The target is p53 and DNA damage-regulated protein 1 from Nematocera. The site lies across two helical stretches, one rich in arginine and the other carrying a run of acidic residues followed by basic ones, with hydrophobic side chains interspersed.

Target sequence: MASNSRKMTEILQETERVADQVLMRKQELIALDKRRQETREAIRTIRKSFPQEDSKLWITVGSMLMKQKQPKALELLQKDADQIEEEIKRIRTEQKLLISRQRDLEHESPLRGFDLKPMSAAEINAIRSNLPQF

The starting binder is an antibody Fv: VH: EVTLKESGPALVKPTQTLTLTCTFSGFSLSLAVTHAGWIRQPPGKALEWLANIKGDGKKYYNPSLKNRLTISKDTSKNQVVLTMTNMDPVDTATYYCARTDFNTFEVWGQGTMVTVSS VL: DIQMTQSPSSLSASVGDRVTITCLASEDIINYLAWYQQKPGKAPKLLIYAASTLESGVPSRFSGSGSGTDYTLTISSLQPEDFATYYCQQEIDYPLTFGGGTKVEIK

Predicted starting complex, target first:
């Protein structure tokens, strides 16, 4: 009785934690998409310029502003692009693991089989009324 | 101006190994600057990704081709090379190389038709 | 693997028509999507990347939209040179995958 109520509470808390982490990973992928577009456009802009190989350019690599000759600027931006791609791949892998955990928790949840729509206050209260109370 | 040109045999017999070369013009191929990939298209069918090679030398392959693929760069010749082993008539397609940008294919070659038959 | 499903597989429209092509991903791809145009006997040409960003030199009558799993290419006023097959491609997961294509014919 008390162990069933504690287990249900733990499942609901873990479900909320995992859902928050899935959302966090999605937000990180959105931010990484923005970074890859900025990096892509920087590289394309430098490629389009008629380069003076001895001329120095101000570039942004991650959060750092640097002054570099055009060939080195392209090299540094391309290395940053490669790191952004690896980070996207890493975060996407983590997101898929969290989504798999979320599915597992849905199979353990006492709310299994309910519509994914938000529950009304009456529905929530009905479920709480049926939990063991120790 | 960057252009890409595929070269290789137009006809290959079953079981043979296909070697395709992509030559970049108007751009120097360096490990830190250029990503490249290969895509094929069977006659009248959709595009299928084959392989990518990144500026740092990392390589990515379509797993549906069961390790038949090898991609490499030859920077001295400004070329990217694709090798595909154990060719079969179902591999008959137009093969494209492309310069890639974050897994987008931004510049394509004109393609080369490869027919696999006896 | 992420499956990309395009609809319709073909369509016919008149010059000046608004044309809409749909691309559905089997998983959330978070705007990691490109669109390509391929004219008969030619290589594909990049139109749109990051779901909605127009490639340089592409006419403004082309636009991309959508989110999550549902993405759309729109041609606001179809021109005779837009006779082509259009492909979507997801940019987020290996293996990289393309939609089956949508053939657009001008009546």
């Amino acid at each position: 009785m008390a162990s069933n109520s504690r287990k249900m509470t733990e499942i609901l808390q873990e479900t909320e934690r995992v859902a928050d982490q899935v959302l966090m990973r999605k937000q990180e992928l959105i931010a990484l998409d923005k970074r890859r577009q900025e990096t892509r456009e920087a590289i394309r802009t430098i490629r389009k310029s008629f380069p003076q190989e001895d001329s120095k350019l101000w570039i942004t690599v991650g959060s750092m502003l640097m002054k570099q000759k055009q060939p080195k600027a392209l090299e540094l931006l391309q290395k940053d692009a490669d790191q952004i791609e690896e980070e996207i791949k890493r975060i996407r892998t983590e997101q898929k693991l969290l989504i798999s955990r979320q599915r597992d928790l849905e199979h353990e949840s006492p709310l299994r089989g309910f519509d994914l729509k938000p529950m009304s206050a009456a529905e929530i209260n009905a479920i709480r009324s049926n939990l063991p109370q120790f | 101006e960057v252009t890409l040109k595929e070269s290789g045999p137009a006809l290959v017999k079953p079981t043979q190994t296909l070697t395709l070369t992509c030559t970049f013009s108007g751009f120097s191929l360096s490990l830190a600057v250029t990503h490249a990939g290969w895509i094929r298209q069977p006659p009248g069918k959709a595009l299928e990704w084959l392989a990518n090679i990144k500026g740092d030398g990392k390589k990515y392959y379509n797993p549906s081709l069961k390790n038949r693929l090898t991609i490499s760069k030859d920077t001295s010749k400004n070329q990217v090379v694709l090798t595909m082993t154990n060719m079969d008539p179902v591999d008959t397609a137009t093969y494209y190389c492309a310069r890639t940008d974050f897994n987008t294919f931004e510049v394509w070659g004109q393609g080369t038709m490869v027919t696999v038959s006896s | 693997d992420i499956q990309m499903t395009q609809s319709p597989s073909s369509l016919s429209a008149s010059v000046g028509d608004r044309v809409t092509i749909t691309c559905l991903a089997s998983e959330d791809i978070i705007n990691y999507l490109a669109w390509y145009q391929q004219k008969p006997g030619k290589a594909p040409k990049l139109l749109i990347y990051a779901a909605s960003t127009l490639e340089s030199g592409v006419p403004s009558r082309f636009s991309g939209s959508g989110s999550g799993t549902d993405y759309t290419l729109t041609i606001s006023s179809l021109q005779p040179e837009d006779f082509a097959t259009y492909y979507c491609q997801q940019e987020i997961d290996y293996p990289l995958t393309f939609g089956g294509g949508t053939k657009v014919e001008i009546k």

All structures and effects on binding are computed rather than measured, and may be mistaken. H: and L: mark the binder's heavy and light chains, and residues without a prefix belong to the target. Numbering is sequential along each chain and follows no antibody scheme.

## Trial 1: H:F27S and H:F102I

With H:F27S in CDR-H1 and H:F102I in CDR-H3, the design ranks far worse than the start, which remains the running best. H:F102 originally lies against R36, R40 and A81, while H:F27 has no consistent target contact. The variant cannot be placed reliably on the target, so its contacts are unknown. Isoleucine may be a poor substitute for a flat ring beside arginines, but losing H:F27 could also unsettle CDR-H1.

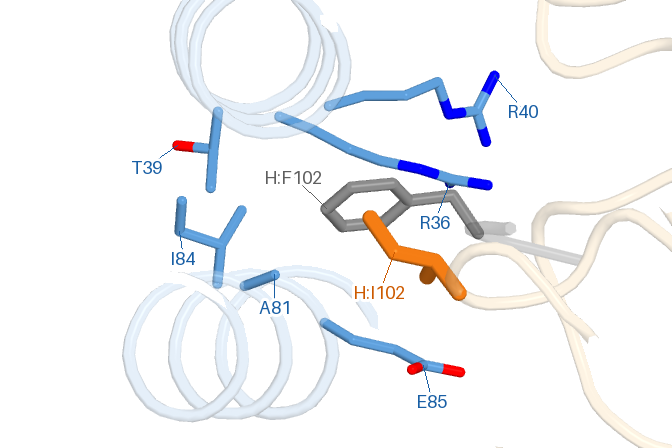
H:F102I with R36, R40, A81 and nearby residues, showing the old side chain in gray, the new one in orange and target residues in blue. In every panel, a dashed line is a polar contact in that particular model; the discussion ignores those that don't recur across predictions.

## Trial 2: H:T104S

H:T104S in CDR-H3 leaves the ranking about the same and is not kept. The threonine hydrogen-bonds to R40, whereas the serine only grazes it, and H:V33 picks up a contact with I43. Either the hydrogen bond is worth little or the new packing offsets its loss.

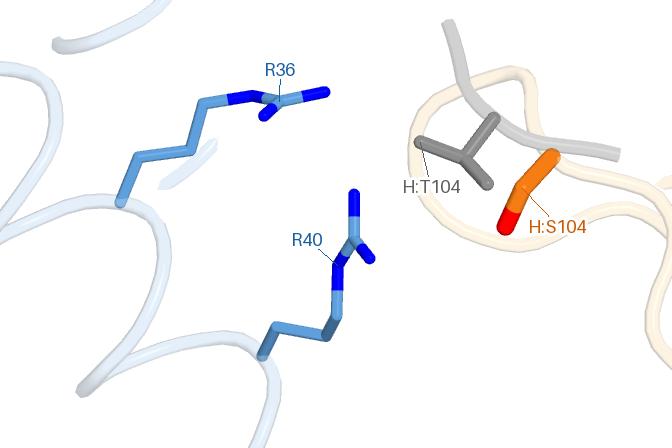
H:T104S beside target residues R36 and R40.

## Trial 3: H:D56N and H:N103G

Pairing H:D56N in CDR-H2 with H:N103G in CDR-H3 makes the modelled interaction stronger, and both mutations enter the running best. H:D56 has no stable partner, but H:N56 hydrogen-bonds to D82. The pose shifts, adding a salt bridge from H:K54 to D82 and packing between L:I30 and K26. Removing a negative charge plausibly eases the approach to this acidic patch. Neither H:N103 nor H:G103 holds a target contact, though glycine could contribute by changing the loop's shape.

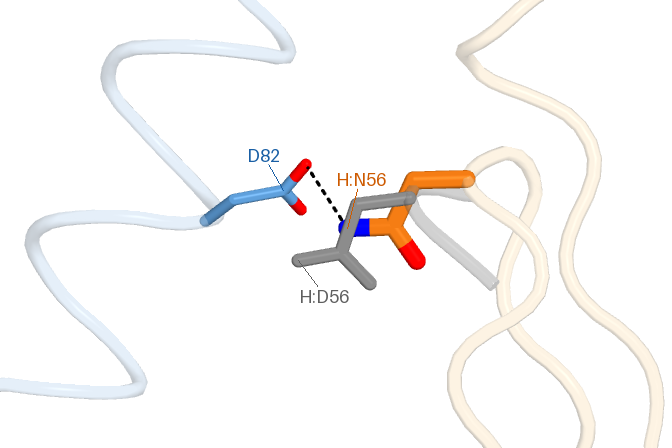
H:D56N beside target residue D82.

## Trial 4: H:E106D and L:I92D

The combination of H:E106D in CDR-H3 and L:I92D in CDR-L3 ranks far worse and is discarded. The shorter H:D106 keeps the salt bridge to R44, and L:D92 replaces packing against R92 with a salt bridge. H:D101 gains bridges to R44 and R47, but L:E27 loses R92, H:N56 loses D82 and H:F102 loses E85. The new charge pairs apparently fail to compensate. Nonpolar contact with R92 may matter, although neither mutation is tested alone.

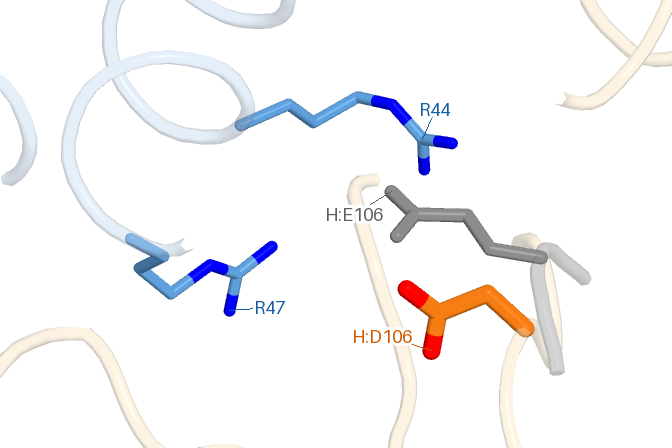
H:E106D with target residues R44 and R47.

## Trial 5: H:L31S and H:T100V

With H:L31S in CDR-H1 and H:T100V in CDR-H3, the design ranks better and becomes the running best. Neither original residue contacts the target consistently, nor does H:V100, and H:S31 merely brushes L74. The gain therefore looks indirect, perhaps through how the loops settle. H:A32 now rests on E75, H:D101 pairs with R44, and H:V33 trades a backbone hydrogen bond to R47 for packing. The H:N56 bond to D82 disappears, so a better ranking does not require it.

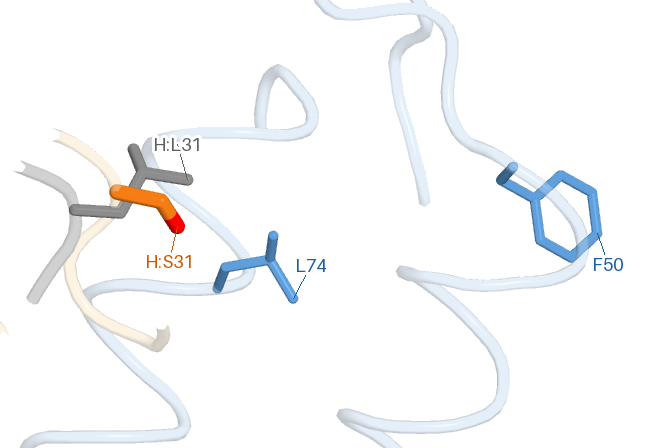
H:L31S with target residues F50 and L74.

## Trial 6: L:Y49P and L:A50G

The modelled interaction gets weaker with L:Y49P in the framework and L:A50G in CDR-L2, so the running best stands. L:Y49 lies along R40, E41 and R44 and hydrogen-bonds to E41 and R44. Proline, with no aromatic ring or hydroxyl, scarcely reaches R40. L:A50 and L:G50 both make only marginal contact. Losing the tyrosine is the likelier cause, and gains elsewhere, including a salt bridge from H:K58 to E86, do not rescue the variant.

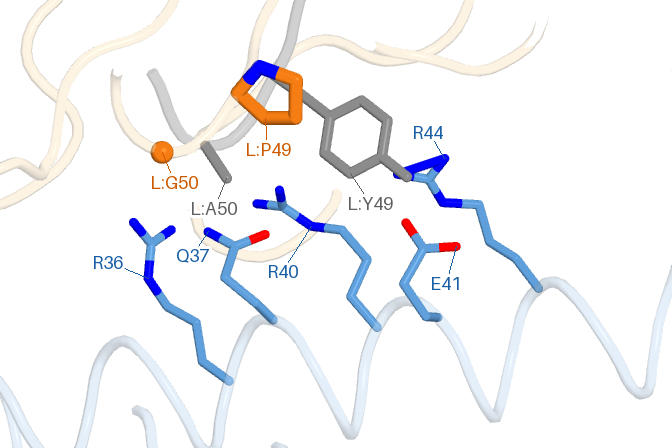
L:Y49P and L:A50G with R36, Q37, R40, E41 and R44.

## Trial 7: L:Y32G

L:Y32G in CDR-L1 ranks better and joins the running best. The tyrosine packs against D33, R36 and I88 and hydrogen-bonds to R36, while glycine makes no lasting contact. These local losses do not explain the result. Elsewhere, H:F102 gains packing with T39, L:I30 with D33 and L:A50 with Q37, although L:D28 loses its backbone hydrogen bond to R92. Removing the bulky ring may let the surrounding loops fit more closely.

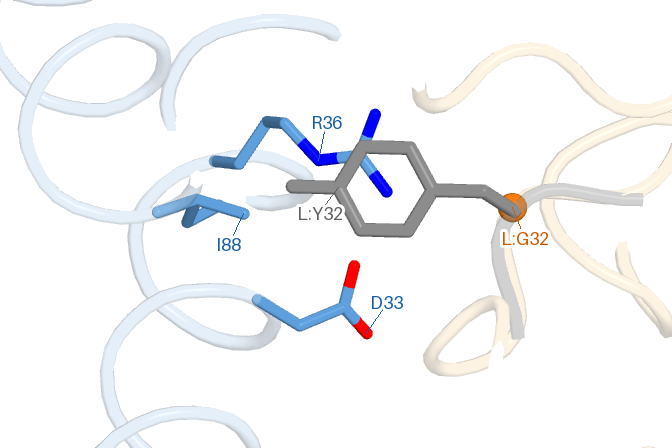
L:Y32G with target residues D33, R36 and I88.

## Trial 8: L:Y49R and L:E91Y

Introducing L:Y49R alongside L:E91Y in CDR-L3 weakens the modelled interaction, and neither is kept. L:R49 still lies against R40 and R44, but it lacks the tyrosine's hydrogen bonds and brings positive charge close to both. L:Y91 makes a hydrogen bond to R40 where glutamate makes a salt bridge. Each mutation leaves the binder more positive opposite a basic surface, which is a plausible source of the penalty.

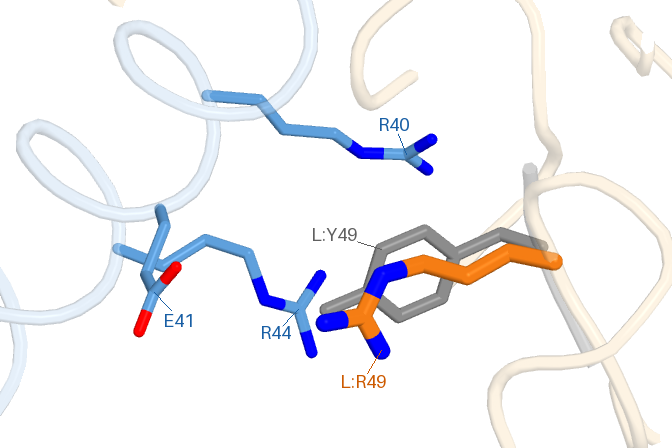
L:Y49R with target residues R40, E41 and R44.

## Trial 9: H:V33L and L:A50T

H:V33L in CDR-H1 together with L:A50T ranks far worse, leaving the running best unchanged. H:V33 sits among I43, R47, L74 and Q78, spanning both helices. Leucine retains all but R47, while H:A32 loses E75, H:R99 loses R47 and H:F102 loses T39. L:T50 meets Q37 just as alanine does. Extra bulk at either position may displace neighboring residues, though the contacts do not clearly account for so large a drop.

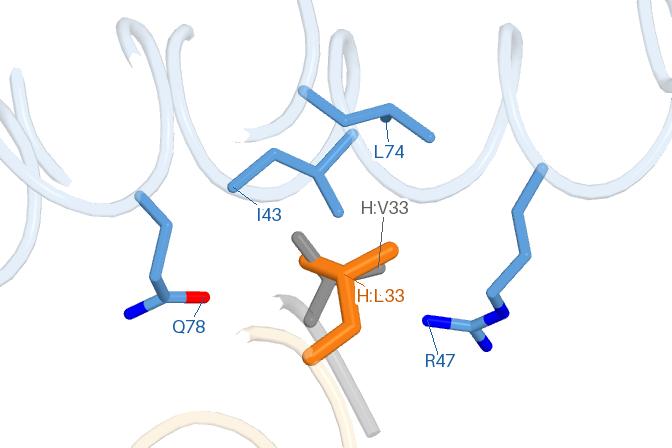
H:V33L among I43, R47, L74 and Q78.

## Trial 10: H:S31V and H:V33Y

A variant carrying H:S31V and H:V33Y ranks worse and is set aside. H:V31 gives up serine's faint contact with L74. H:Y33 lies against L74, E75 and Q78 but loses I43 and R47, so it engages only one helix. H:A32 again loses E75. As with leucine, the larger side chain seems less suited than valine to the space between the helices.

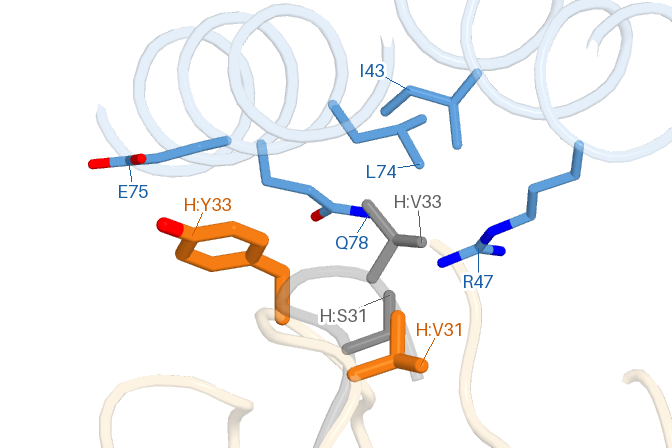
H:V33Y and H:S31V with I43, R47, L74, E75 and Q78.

## Trial 11: H:F27T and L:E91P

The modelled interaction is essentially unchanged by H:F27T and L:E91P, which are not carried forward. In the running best, H:F27 rests on R47 and L:E91 forms a salt bridge with R40. Neither replacement maintains a target contact. Both interactions thus appear dispensable here, which points toward L:Y49R in trial 8, although tyrosine in place of L:E91 could have its own cost.

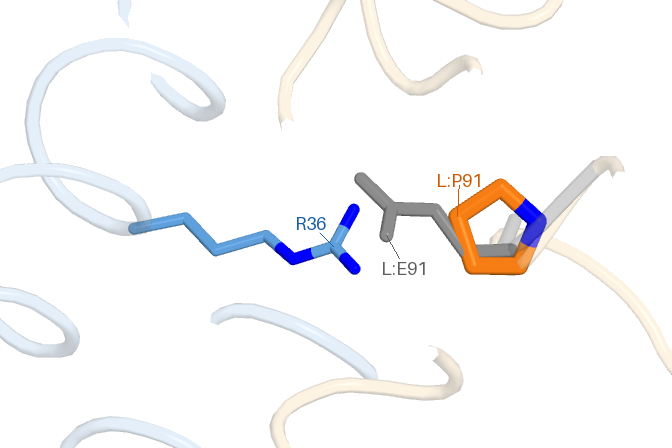
L:E91P near R36, with the old binder superposed on the new pose.

## Trial 12: H:V33L and L:I30Y

When H:V33L is paired with L:I30Y in CDR-L1, the design ranks worse and the running best holds. H:L33 keeps L74 and Q78 but loses I43 and R47. L:Y30 retains packing with L29 and D33, exchanges R92 for the target's I30, and hydrogen-bonds to Q95. Every variant that enlarges H:V33 loses that residue's R47 contact and ranks lower. This suggests a size limit, though each also carries another mutation.

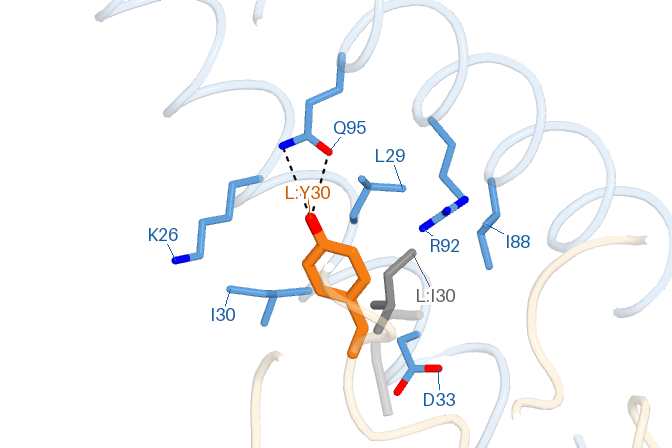
L:I30Y with the target's L29, I30, D33, R92, Q95 and neighbors.

## Trial 13: H:D101Y and L:E91Y

H:D101Y in CDR-H3 plus L:E91Y gives a weaker modelled interaction, and both are dropped. H:Y101 spreads over R40, I43, R44 and R47 and hydrogen-bonds to the target backbone, but the aspartate's salt bridge to R44 is gone. L:Y91 only skims R36, Q37 and R40, losing the glutamate's bridge to R40. Since L:E91 can be replaced in trial 11, the cost may come from losing the charge of H:D101 or from crowding by the new rings.

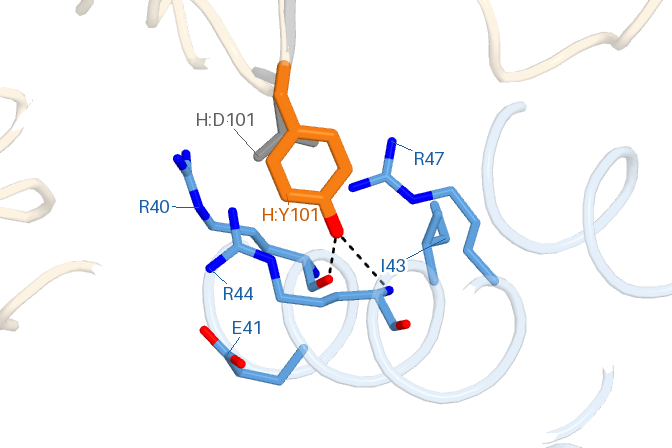
H:D101Y with R40, E41, I43, R44 and R47.

## Trial 14: L:I30D and L:I92L

With L:I30D and L:I92L, the design ranks about level with the running best and does not replace it. L:D30 stays against L29 and forms salt bridges with K26 and R92, in place of isoleucine's packing with D33 and R92. L:L92 keeps R92 but loses I88. Gains and losses may cancel, and even added hydrogen bonds to R40 and R92 elsewhere bring no clear benefit.

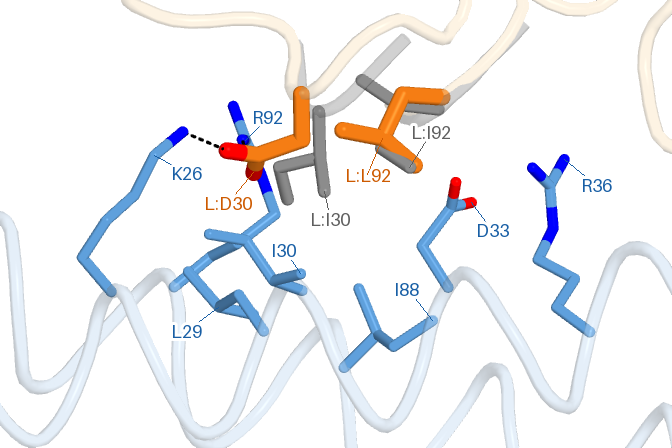
L:I30D and L:I92L with K26, L29, D33, I88, R92 and neighbors.

## The best design

The overall best is the design from trial 7, carrying H:L31S, H:D56N, H:T100V, H:N103G and L:Y32G. It ranks far better than the start, and its interface is predicted with confidence.

Its sequence: VH: EVTLKESGPALVKPTQTLTLTCTFSGFSLSSAVTHAGWIRQPPGKALEWLANIKGNGKKYYNPSLKNRLTISKDTSKNQVVLTMTNMDPVDTATYYCARVDFGTFEVWGQGTMVTVSS VL: DIQMTQSPSSLSASVGDRVTITCLASEDIINGLAWYQQKPGKAPKLLIYAASTLESGVPSRFSGSGSGTDYTLTISSLQPEDFATYYCQQEIDYPLTFGGGTKVEIK

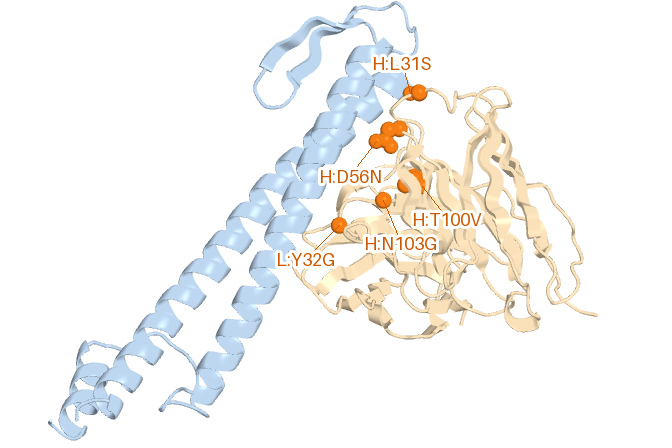
The whole complex, with the target in pale blue, the binder in pale orange and side chains that differ from the start as orange spheres.

## What the target wants

The predictions favor acidic side chains facing the target's basic residues. H:D101, H:E106 and L:E55 converge on R44, with H:E106 also reaching R47 and K48. L:E27 and L:D93 pair with R92, and L:D28 with K26. The acidic patch takes the opposite treatment: H:K54 pairs with D82 and E85, with neutral H:N56 nearby.

The favored packing comes from aromatic H:F102 and L:Y49 along the arginine-rich helix, compact H:V33 between the helices, and an aliphatic residue such as L:I92 against R92. Glycine is preferred to tyrosine at L:32, the only improvement traced to a single mutation. H:104 and L:30 appear to allow some variation, and the L:E91 salt bridge seems optional.

The predictions argue against enlarging H:V33, removing the rings of H:F102 or L:Y49, replacing H:D101 with a bulky neutral residue, or placing positive charge beside R40 and R44, although all of these cautions rest on paired mutations. Extra salt bridges or broader packing do not by themselves ensure a stronger modelled interaction.